# Reading a nanobody interface, one mutation at a time

The target is a DUF433 domain-containing protein from Cyanophyceae: MTHQELETQLLALTPTEKAEAIQILTQTLNQGSYRITKTPGVCGSEACIANTRIPIWLLVESRRLGITEAQLLNDYPHISAADLVNAWAYANAHPEEIAAAIDKNEAA

The starting binder is a nanobody (VHH): QLQLVESGGGLVQAGGSMRLSCAASGSVSLSSAGWHRQAPGKQRELVAAIISSRTFYDDSVKGRFTISRDNTKNTVYLQMNSLKVEDTAVYYCARLPSTDPSYLYWGQGTQVTVSS

Co-folded model of the target and the binder:
Amino acid sequence: MTHQELETQLLALTPTEKAEAIQILTQTLNQGSYRITKTPGVCGSEACIANTRIPIWLLVESRRLGITEAQLLNDYPHISAADLVNAWAYANAHPEEIAAAIDKNEAA
Amino acid sequence: QLQLVESGGGLVQAGGSMRLSCAASGSVSLSSAGWHRQAPGKQRELVAAIISSRTFYDDSVKGRFTISRDNTKNTVYLQMNSLKVEDTAVYYCARLPSTDPSYLYWGQGTQVTVSS
Repeated sequence: MTHQELETQLLALTPTEKAEAIQILTQTLNQGSYRITKTPGVCGSEACIANTRIPIWLLVESRRLGITEAQLLNDYPHISAADLVNAWAYANAHPEEIAAAIDKNEAA
Repeated sequence: QLQLVESGGGLVQAGGSMRLSCAASGSVSLSSAGWHRQAPGKQRELVAAIISSRTFYDDSVKGRFTISRDNTKNTVYLQMNSLKVEDTAVYYCARLPSTDPSYLYWGQGTQVTVSS
């Protein structure tokens, strides 16, 4: 579908249909957050990349110490760049949760 | 006030070993740590990090360097084995406070010189 075709279709929607399309698209764009899970017995139920034992707080601390995304992907070859983007988005949306997880795990 | 003091640097022959220490003084609880190095004319680069129980190593030092932590002494170590001339640099300790993870503390550095 070309940009012009898409624009034509979107502009033809009624106000109600435009509101519904915005809601659907917003939910689809947030699907990245479904790749971040809290699972009992895994990482102490902390937010992790789905189907891994890689907690978001660990990735945040790694970046702060100067570990690059290329190095992270090399060290964790089963995760993707999209997983890192989702991790950063999660941390930005939950700054107090991530700070608390860092404090809990580094103090213990 | 937090002070980080690196020690253990010096002159060593290629193939030799050396252990760096990073002692922290002050009331701030420290958690994560990293060792960076800067060779003459180059940018500072991370060589090792320890975050909770997990370690990271740059590929150039994997299998030769080991980072460790002793929380009872508030000290982080870098054990360097099978040293190469390319490892010659000023080594800097970096530490993160456990209560304010947004800030990074640096030591003043310790010189490591590896002679052929």

The site is mostly helical. It includes the target's hydrophobic Trp57, Leu58 and Leu65, the loop residue Ile67, and the acidic Glu61, Asp75, Asp103 and Glu106. Residues are numbered sequentially along each chain, not by an antibody scheme.

None of these binders has been made or assayed; all structures and outcomes are computed. Each variant adds one binder mutation to the baseline, the best design so far, and is compared with it.

## The three CDR loops

What does Ile51Gln do in CDR2?

Result: The modelled interface deteriorates sharply. Isoleucine nestles against target Trp57, Leu58, Glu61, Ser62 and Leu65, whereas the glutamine variant cannot be placed reliably. A polar amide probably suits this largely hydrophobic patch poorly.

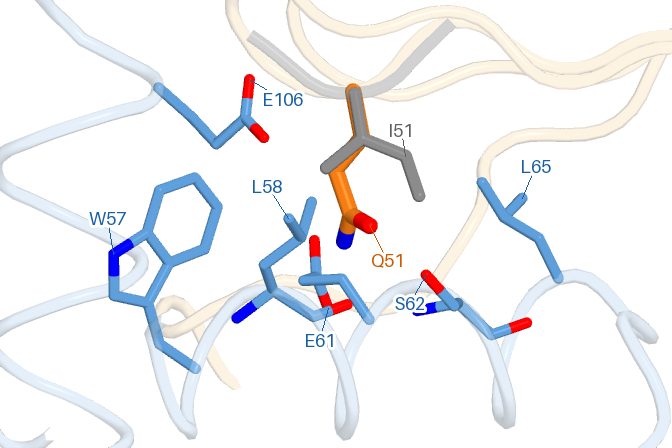
Ile51Gln laid onto the baseline pose near target Trp57, Leu58 and Leu65, with the old side chain gray, the new one orange and target residues blue. In every panel, a dashed line is a polar contact in that particular model; the text follows the consensus of the predictions, so the two can differ.

Does a longer side chain, Ala33Met, matter in CDR1?

Result: Predicted binding is essentially unchanged, and Ala33 stays. Both side chains only graze target Leu65, so methionine's length adds little direct contact.

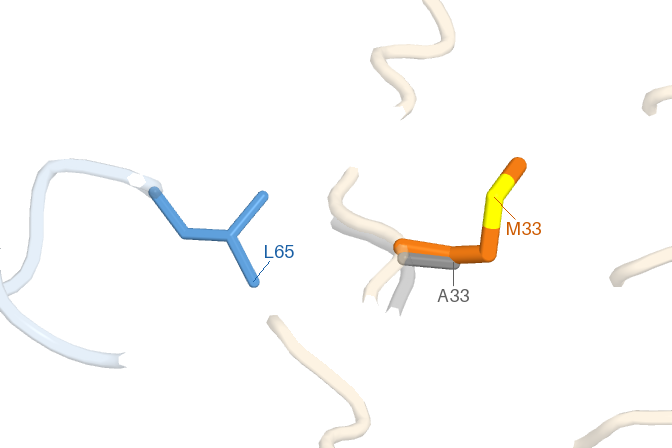
Ala33Met beside target Leu65.

How does Ser52Lys fare in CDR2?

Result: The variant is about level with the baseline, which keeps Ser52. A hydrogen bond from this residue's backbone to target Glu106 gives way to packing against target Trp57 and Asn105, apparently an even trade.

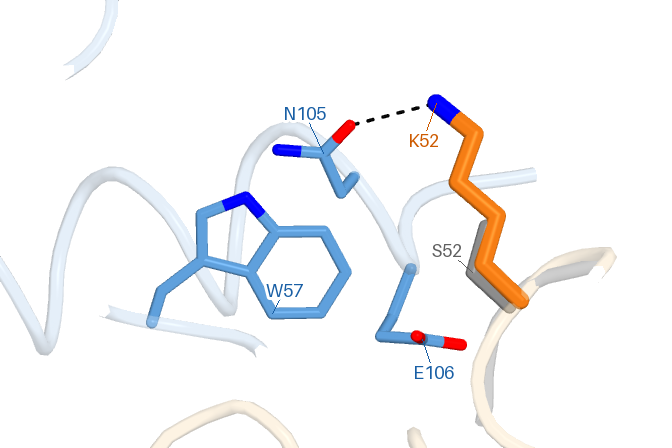
Ser52Lys with target Trp57, Asn105 and Glu106.

What follows when Tyr103Phe removes a hydroxyl from CDR3?

Result: Little effect is expected, and Tyr103 remains. Tyrosine only brushes target Arg64 and phenylalanine has no stable partner, suggesting a peripheral position.

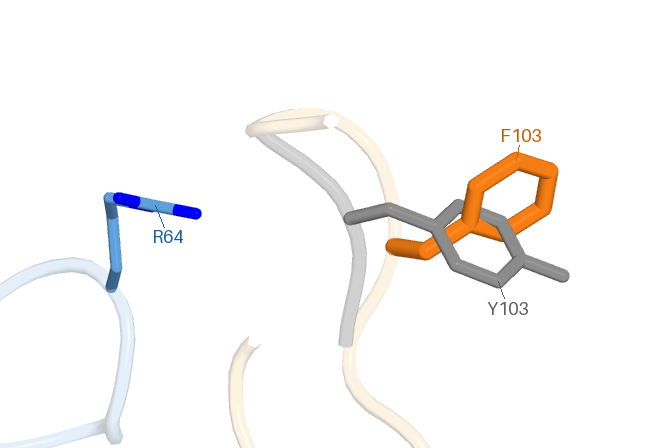
Tyr103Phe near target Arg64.

What about exchanging positive side chains in CDR2 with Arg54Lys?

Result: The modelled interface holds steady, and the baseline stands. Arginine hydrogen-bonds to target Tyr76 and the backbone of target Arg53, and rests on target Leu58. Lysine keeps only the Leu58 contact, so those bonds seem to contribute little.

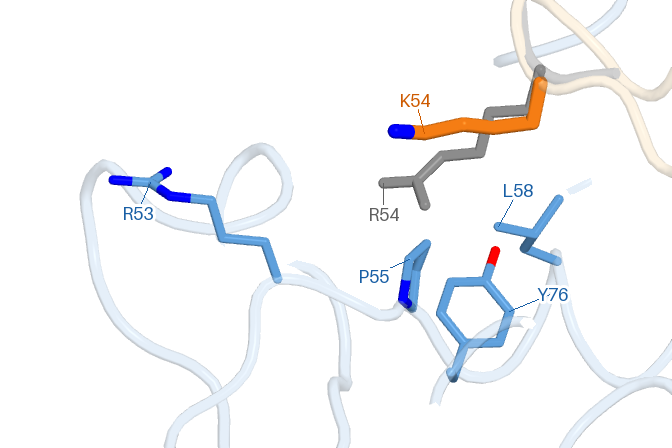
Arg54Lys with target Arg53, Leu58 and Tyr76.

How does CDR1 respond to Ser32Phe?

Result: This mutation is expected to hurt. Serine hydrogen-bonds to target Glu61 and Glu106; with phenylalanine, no dependable binding arrangement emerges. The ring cannot supply those bonds and may also be too large.

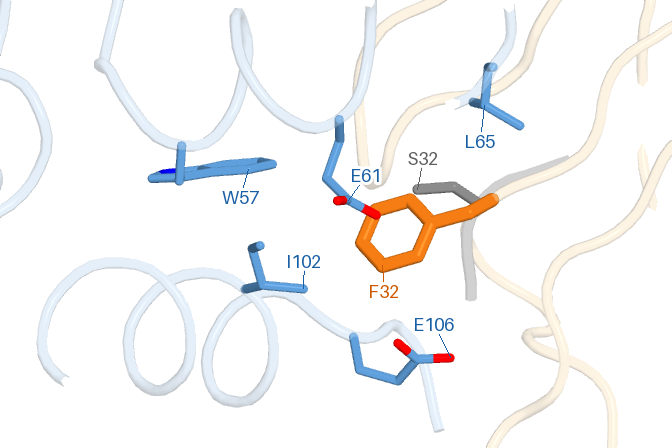
Ser32Phe among target Trp57, Glu61 and Glu106.

## CDR2 and the hydrophobic patch

What happens when Arg54Tyr puts a ring in CDR2?

Result: The modelled interface improves, and Tyr54 enters the baseline. Arginine's hydrogen bonds disappear, but tyrosine lies against target Trp57 as well as Leu58. An aromatic face plausibly covers these nonpolar side chains better than flexible arginine or lysine. Binder Ser31 also gains a hydrogen bond to the backbone of target Glu106.

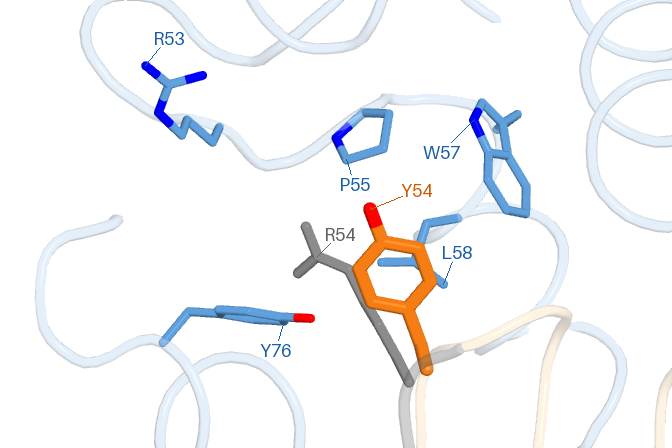
Arg54Tyr with target Arg53, Trp57, Leu58 and Tyr76.

What is the effect of Phe56Glu, two positions along?

Result: It is expected to hurt badly. Phenylalanine leans on target Ile67, while the glutamate variant has no trustworthy pose. Replacing a ring with a charge probably sacrifices hydrophobic packing, and nearby target Asp75 may repel it.

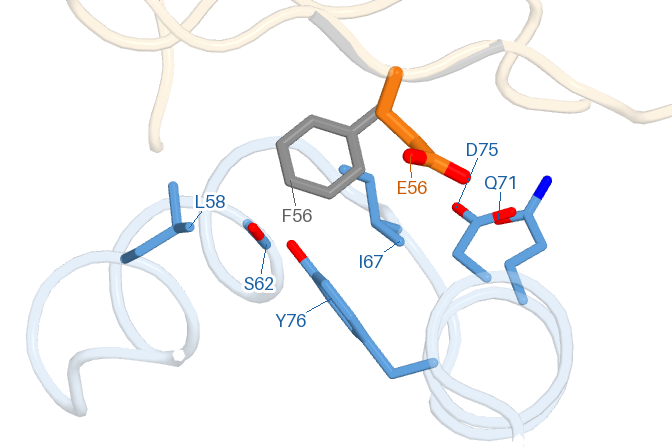
Phe56Glu laid onto the baseline pose near target Ile67, Gln71 and Asp75.

And Tyr54Gly, which leaves this position without a side chain?

Result: A large deterioration is predicted. Glycine has nothing to cover target Trp57 and Leu58 with, and the binder's placement becomes uncertain. Lost packing is the likely cause, perhaps compounded by a floppier loop.

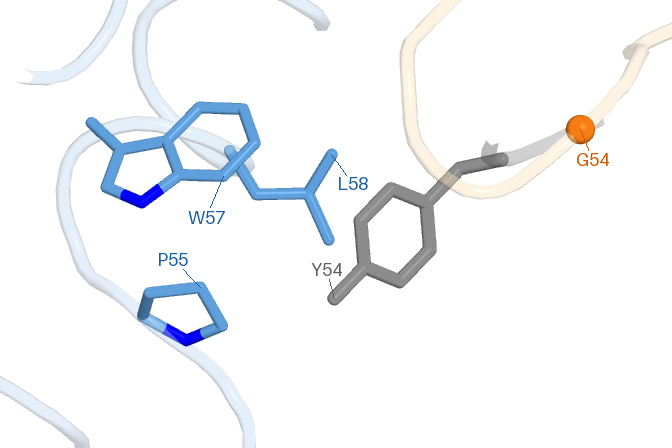
Tyr54Gly beside target Pro55, Trp57 and Leu58.

How does a larger hydrophobic residue, Ile51Phe, compare?

Result: The modelled interface deteriorates. Phenylalanine retains isoleucine's partners and also reaches target Ile67. Touching more residues need not mean fitting better, and the ring may crowd this spot.

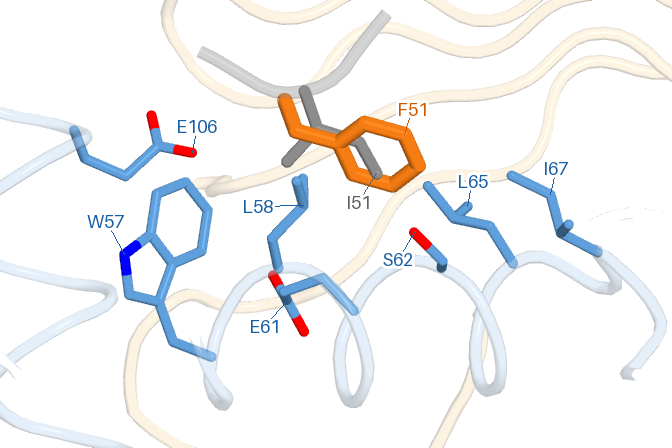
Ile51Phe among target Trp57, Leu58, Leu65 and Ile67.

## The polar and charged surroundings

What does a positive charge, Ser31Arg, do in CDR1?

Result: It is expected to help, and Arg31 joins Tyr54 in the baseline. Serine engages only target Glu106. Arginine gives up those hydrogen bonds but forms salt bridges with target Glu61 and Asp103, and lies along target Ile102 and Glu106. Its reach and charge appear well matched to this acidic cluster.

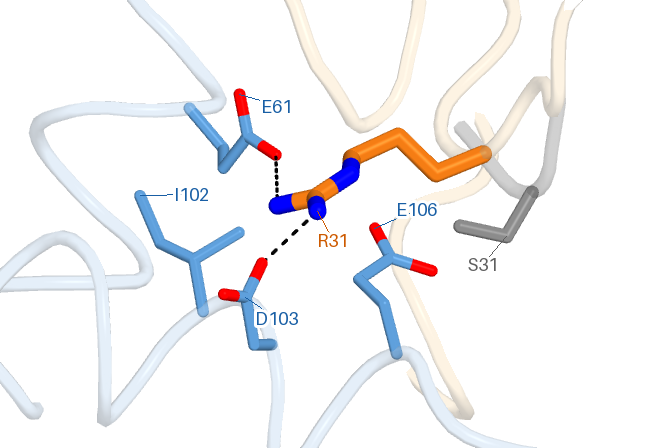
Ser31Arg with target Glu61, Ile102, Asp103 and Glu106.

How does Asp58Tyr fare at the end of CDR2?

Result: Predicted binding weakens. Aspartate hydrogen-bonds to target Gln71, which tyrosine hardly meets. Other contacts shift too: binder Tyr57 gains a backbone hydrogen bond to Gln71, while binder Tyr54 leaves target Trp57. The cost may therefore extend beyond the mutated position.

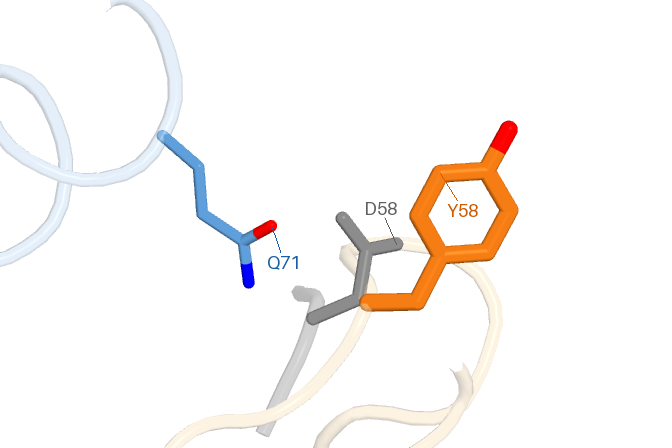
Asp58Tyr beside target Gln71.

What about Ser32Tyr, which carries a hydroxyl on a ring?

Result: The modelled interface deteriorates severely. Tyrosine presses against target Trp57 and Glu106, but serine's hydrogen bonds to target Glu61 and Glu106 vanish, as does its contact with target Leu65. Together with Ser32Phe, this suggests that the hydroxyl must sit close to the backbone, on a small side chain.

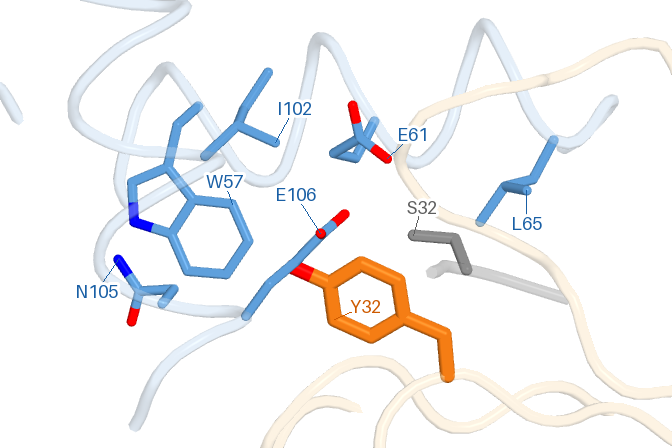
Ser32Tyr among target Trp57, Glu61, Leu65 and Glu106.

What changes when Arg31Leu makes the neighbouring position nonpolar?

Result: The swap is expected to hurt. Leucine still touches target Glu106, but loses target Ile102 and the salt bridges to target Glu61 and Asp103. This supports a role for arginine's charge and length.

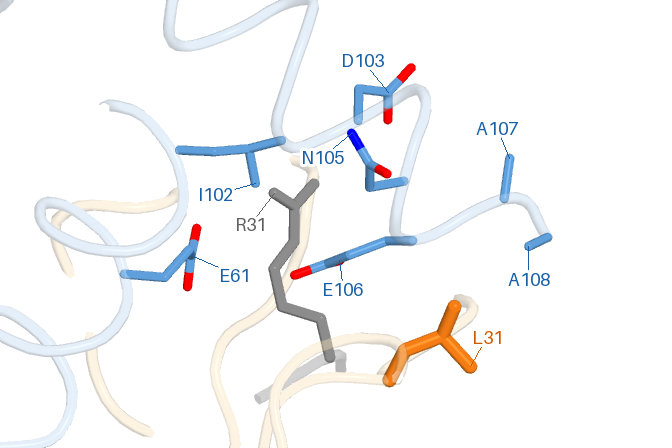
Arg31Leu with target Glu61, Ile102, Asp103 and Glu106.

## Around target Leu65 and the binder's CDR3

Does one added methyl group, Gly34Ala, matter in CDR1?

Result: The modelled interface improves, and Ala34 is carried into the baseline. Glycine scarcely reaches target Leu65, whereas alanine sits against it, probably filling a small gap. Binder Arg31 and Ser32 also gain packing against target Glu61.

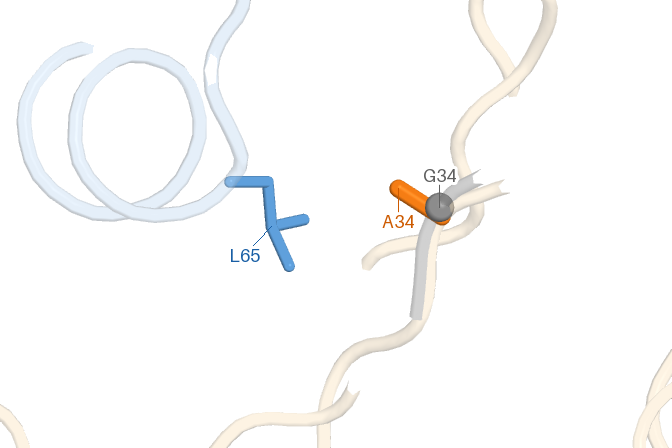
Gly34Ala beside target Leu65.

What does Pro97Ser do in CDR3?

Result: It is expected to hurt. Neither residue contacts the target consistently, so direct contacts do not explain the outcome. Proline may hold the loop in shape; among several shifts elsewhere, binder Arg31 loses its salt bridge to target Glu61.

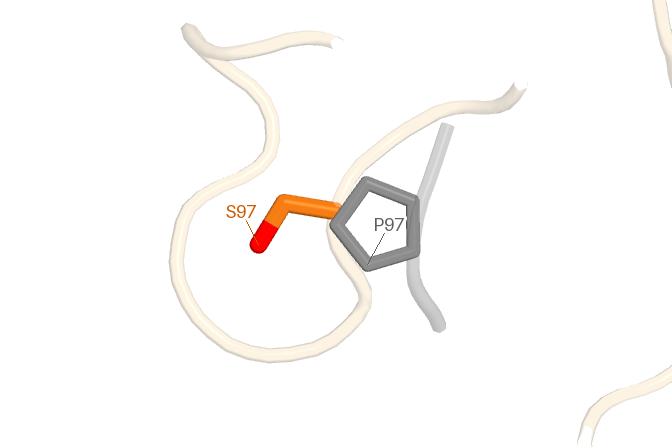
Pro97Ser, with no target residue close enough to draw.

How does a switch between isomers, Ile51Leu, turn out?

Result: The modelled interface deteriorates greatly. Leucine keeps target Leu58, Glu61, Ser62 and Leu65 but loses target Trp57, as does binder Tyr54. Since size and hydrophobicity hardly change, isoleucine's branching seems important, consistent with both glutamine and phenylalanine falling short here.

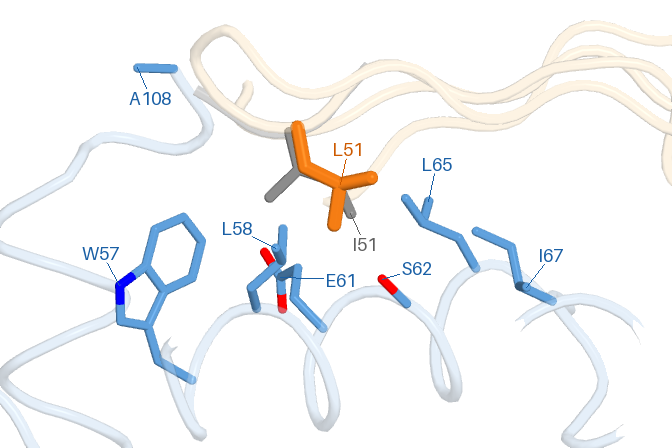
Ile51Leu among target Trp57, Leu58, Glu61, Ser62 and Leu65.

## What the target wants from a binder

The best design overall combines Ser31Arg, Gly34Ala and Arg54Tyr. Its interface is modelled with confidence and ranks far above that of the starting binder.

Its sequence is: QLQLVESGGGLVQAGGSMRLSCAASGSVSLRSAAWHRQAPGKQRELVAAIISSYTFYDDSVKGRFTISRDNTKNTVYLQMNSLKVEDTAVYYCARLPSTDPSYLYWGQGTQVTVSS

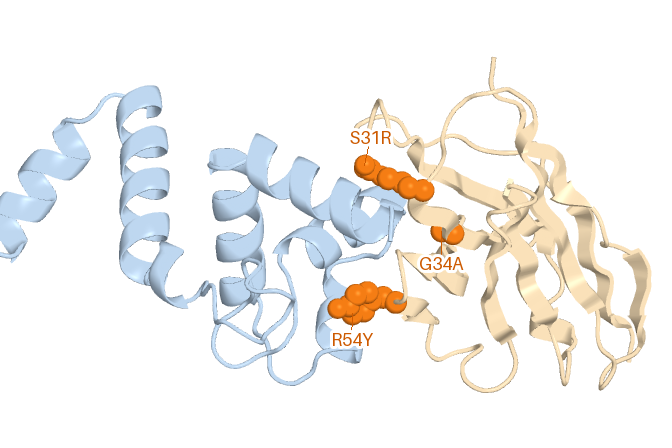
The final complex, with the target pale blue, the binder pale orange and the side chains that differ from the start as orange spheres.

The predictions favor closely fitted cover for the target's hydrophobic patch: binder Ile51 at its centre, aromatic Tyr54 over target Trp57 and Leu58, binder Phe56 against target Ile67, and the binder's small Ala34 against target Leu65.

Around that patch, they favor polar side chains of suitable length. The binder's long, positive Arg31 reaches target Glu61 and Asp103, its short Ser32 bonds to target Glu61 and Glu106, and its Asp58 pairs with target Gln71.

On the binder, the predictions argue against rings at 32, leucine at 31, glycine at 54, glutamate at 56, tyrosine at 58 and serine in place of Pro97. Positions 33, 52 and 103 tolerate the mutations tried, whereas even a conservative replacement of Ile51 is expected to be costly.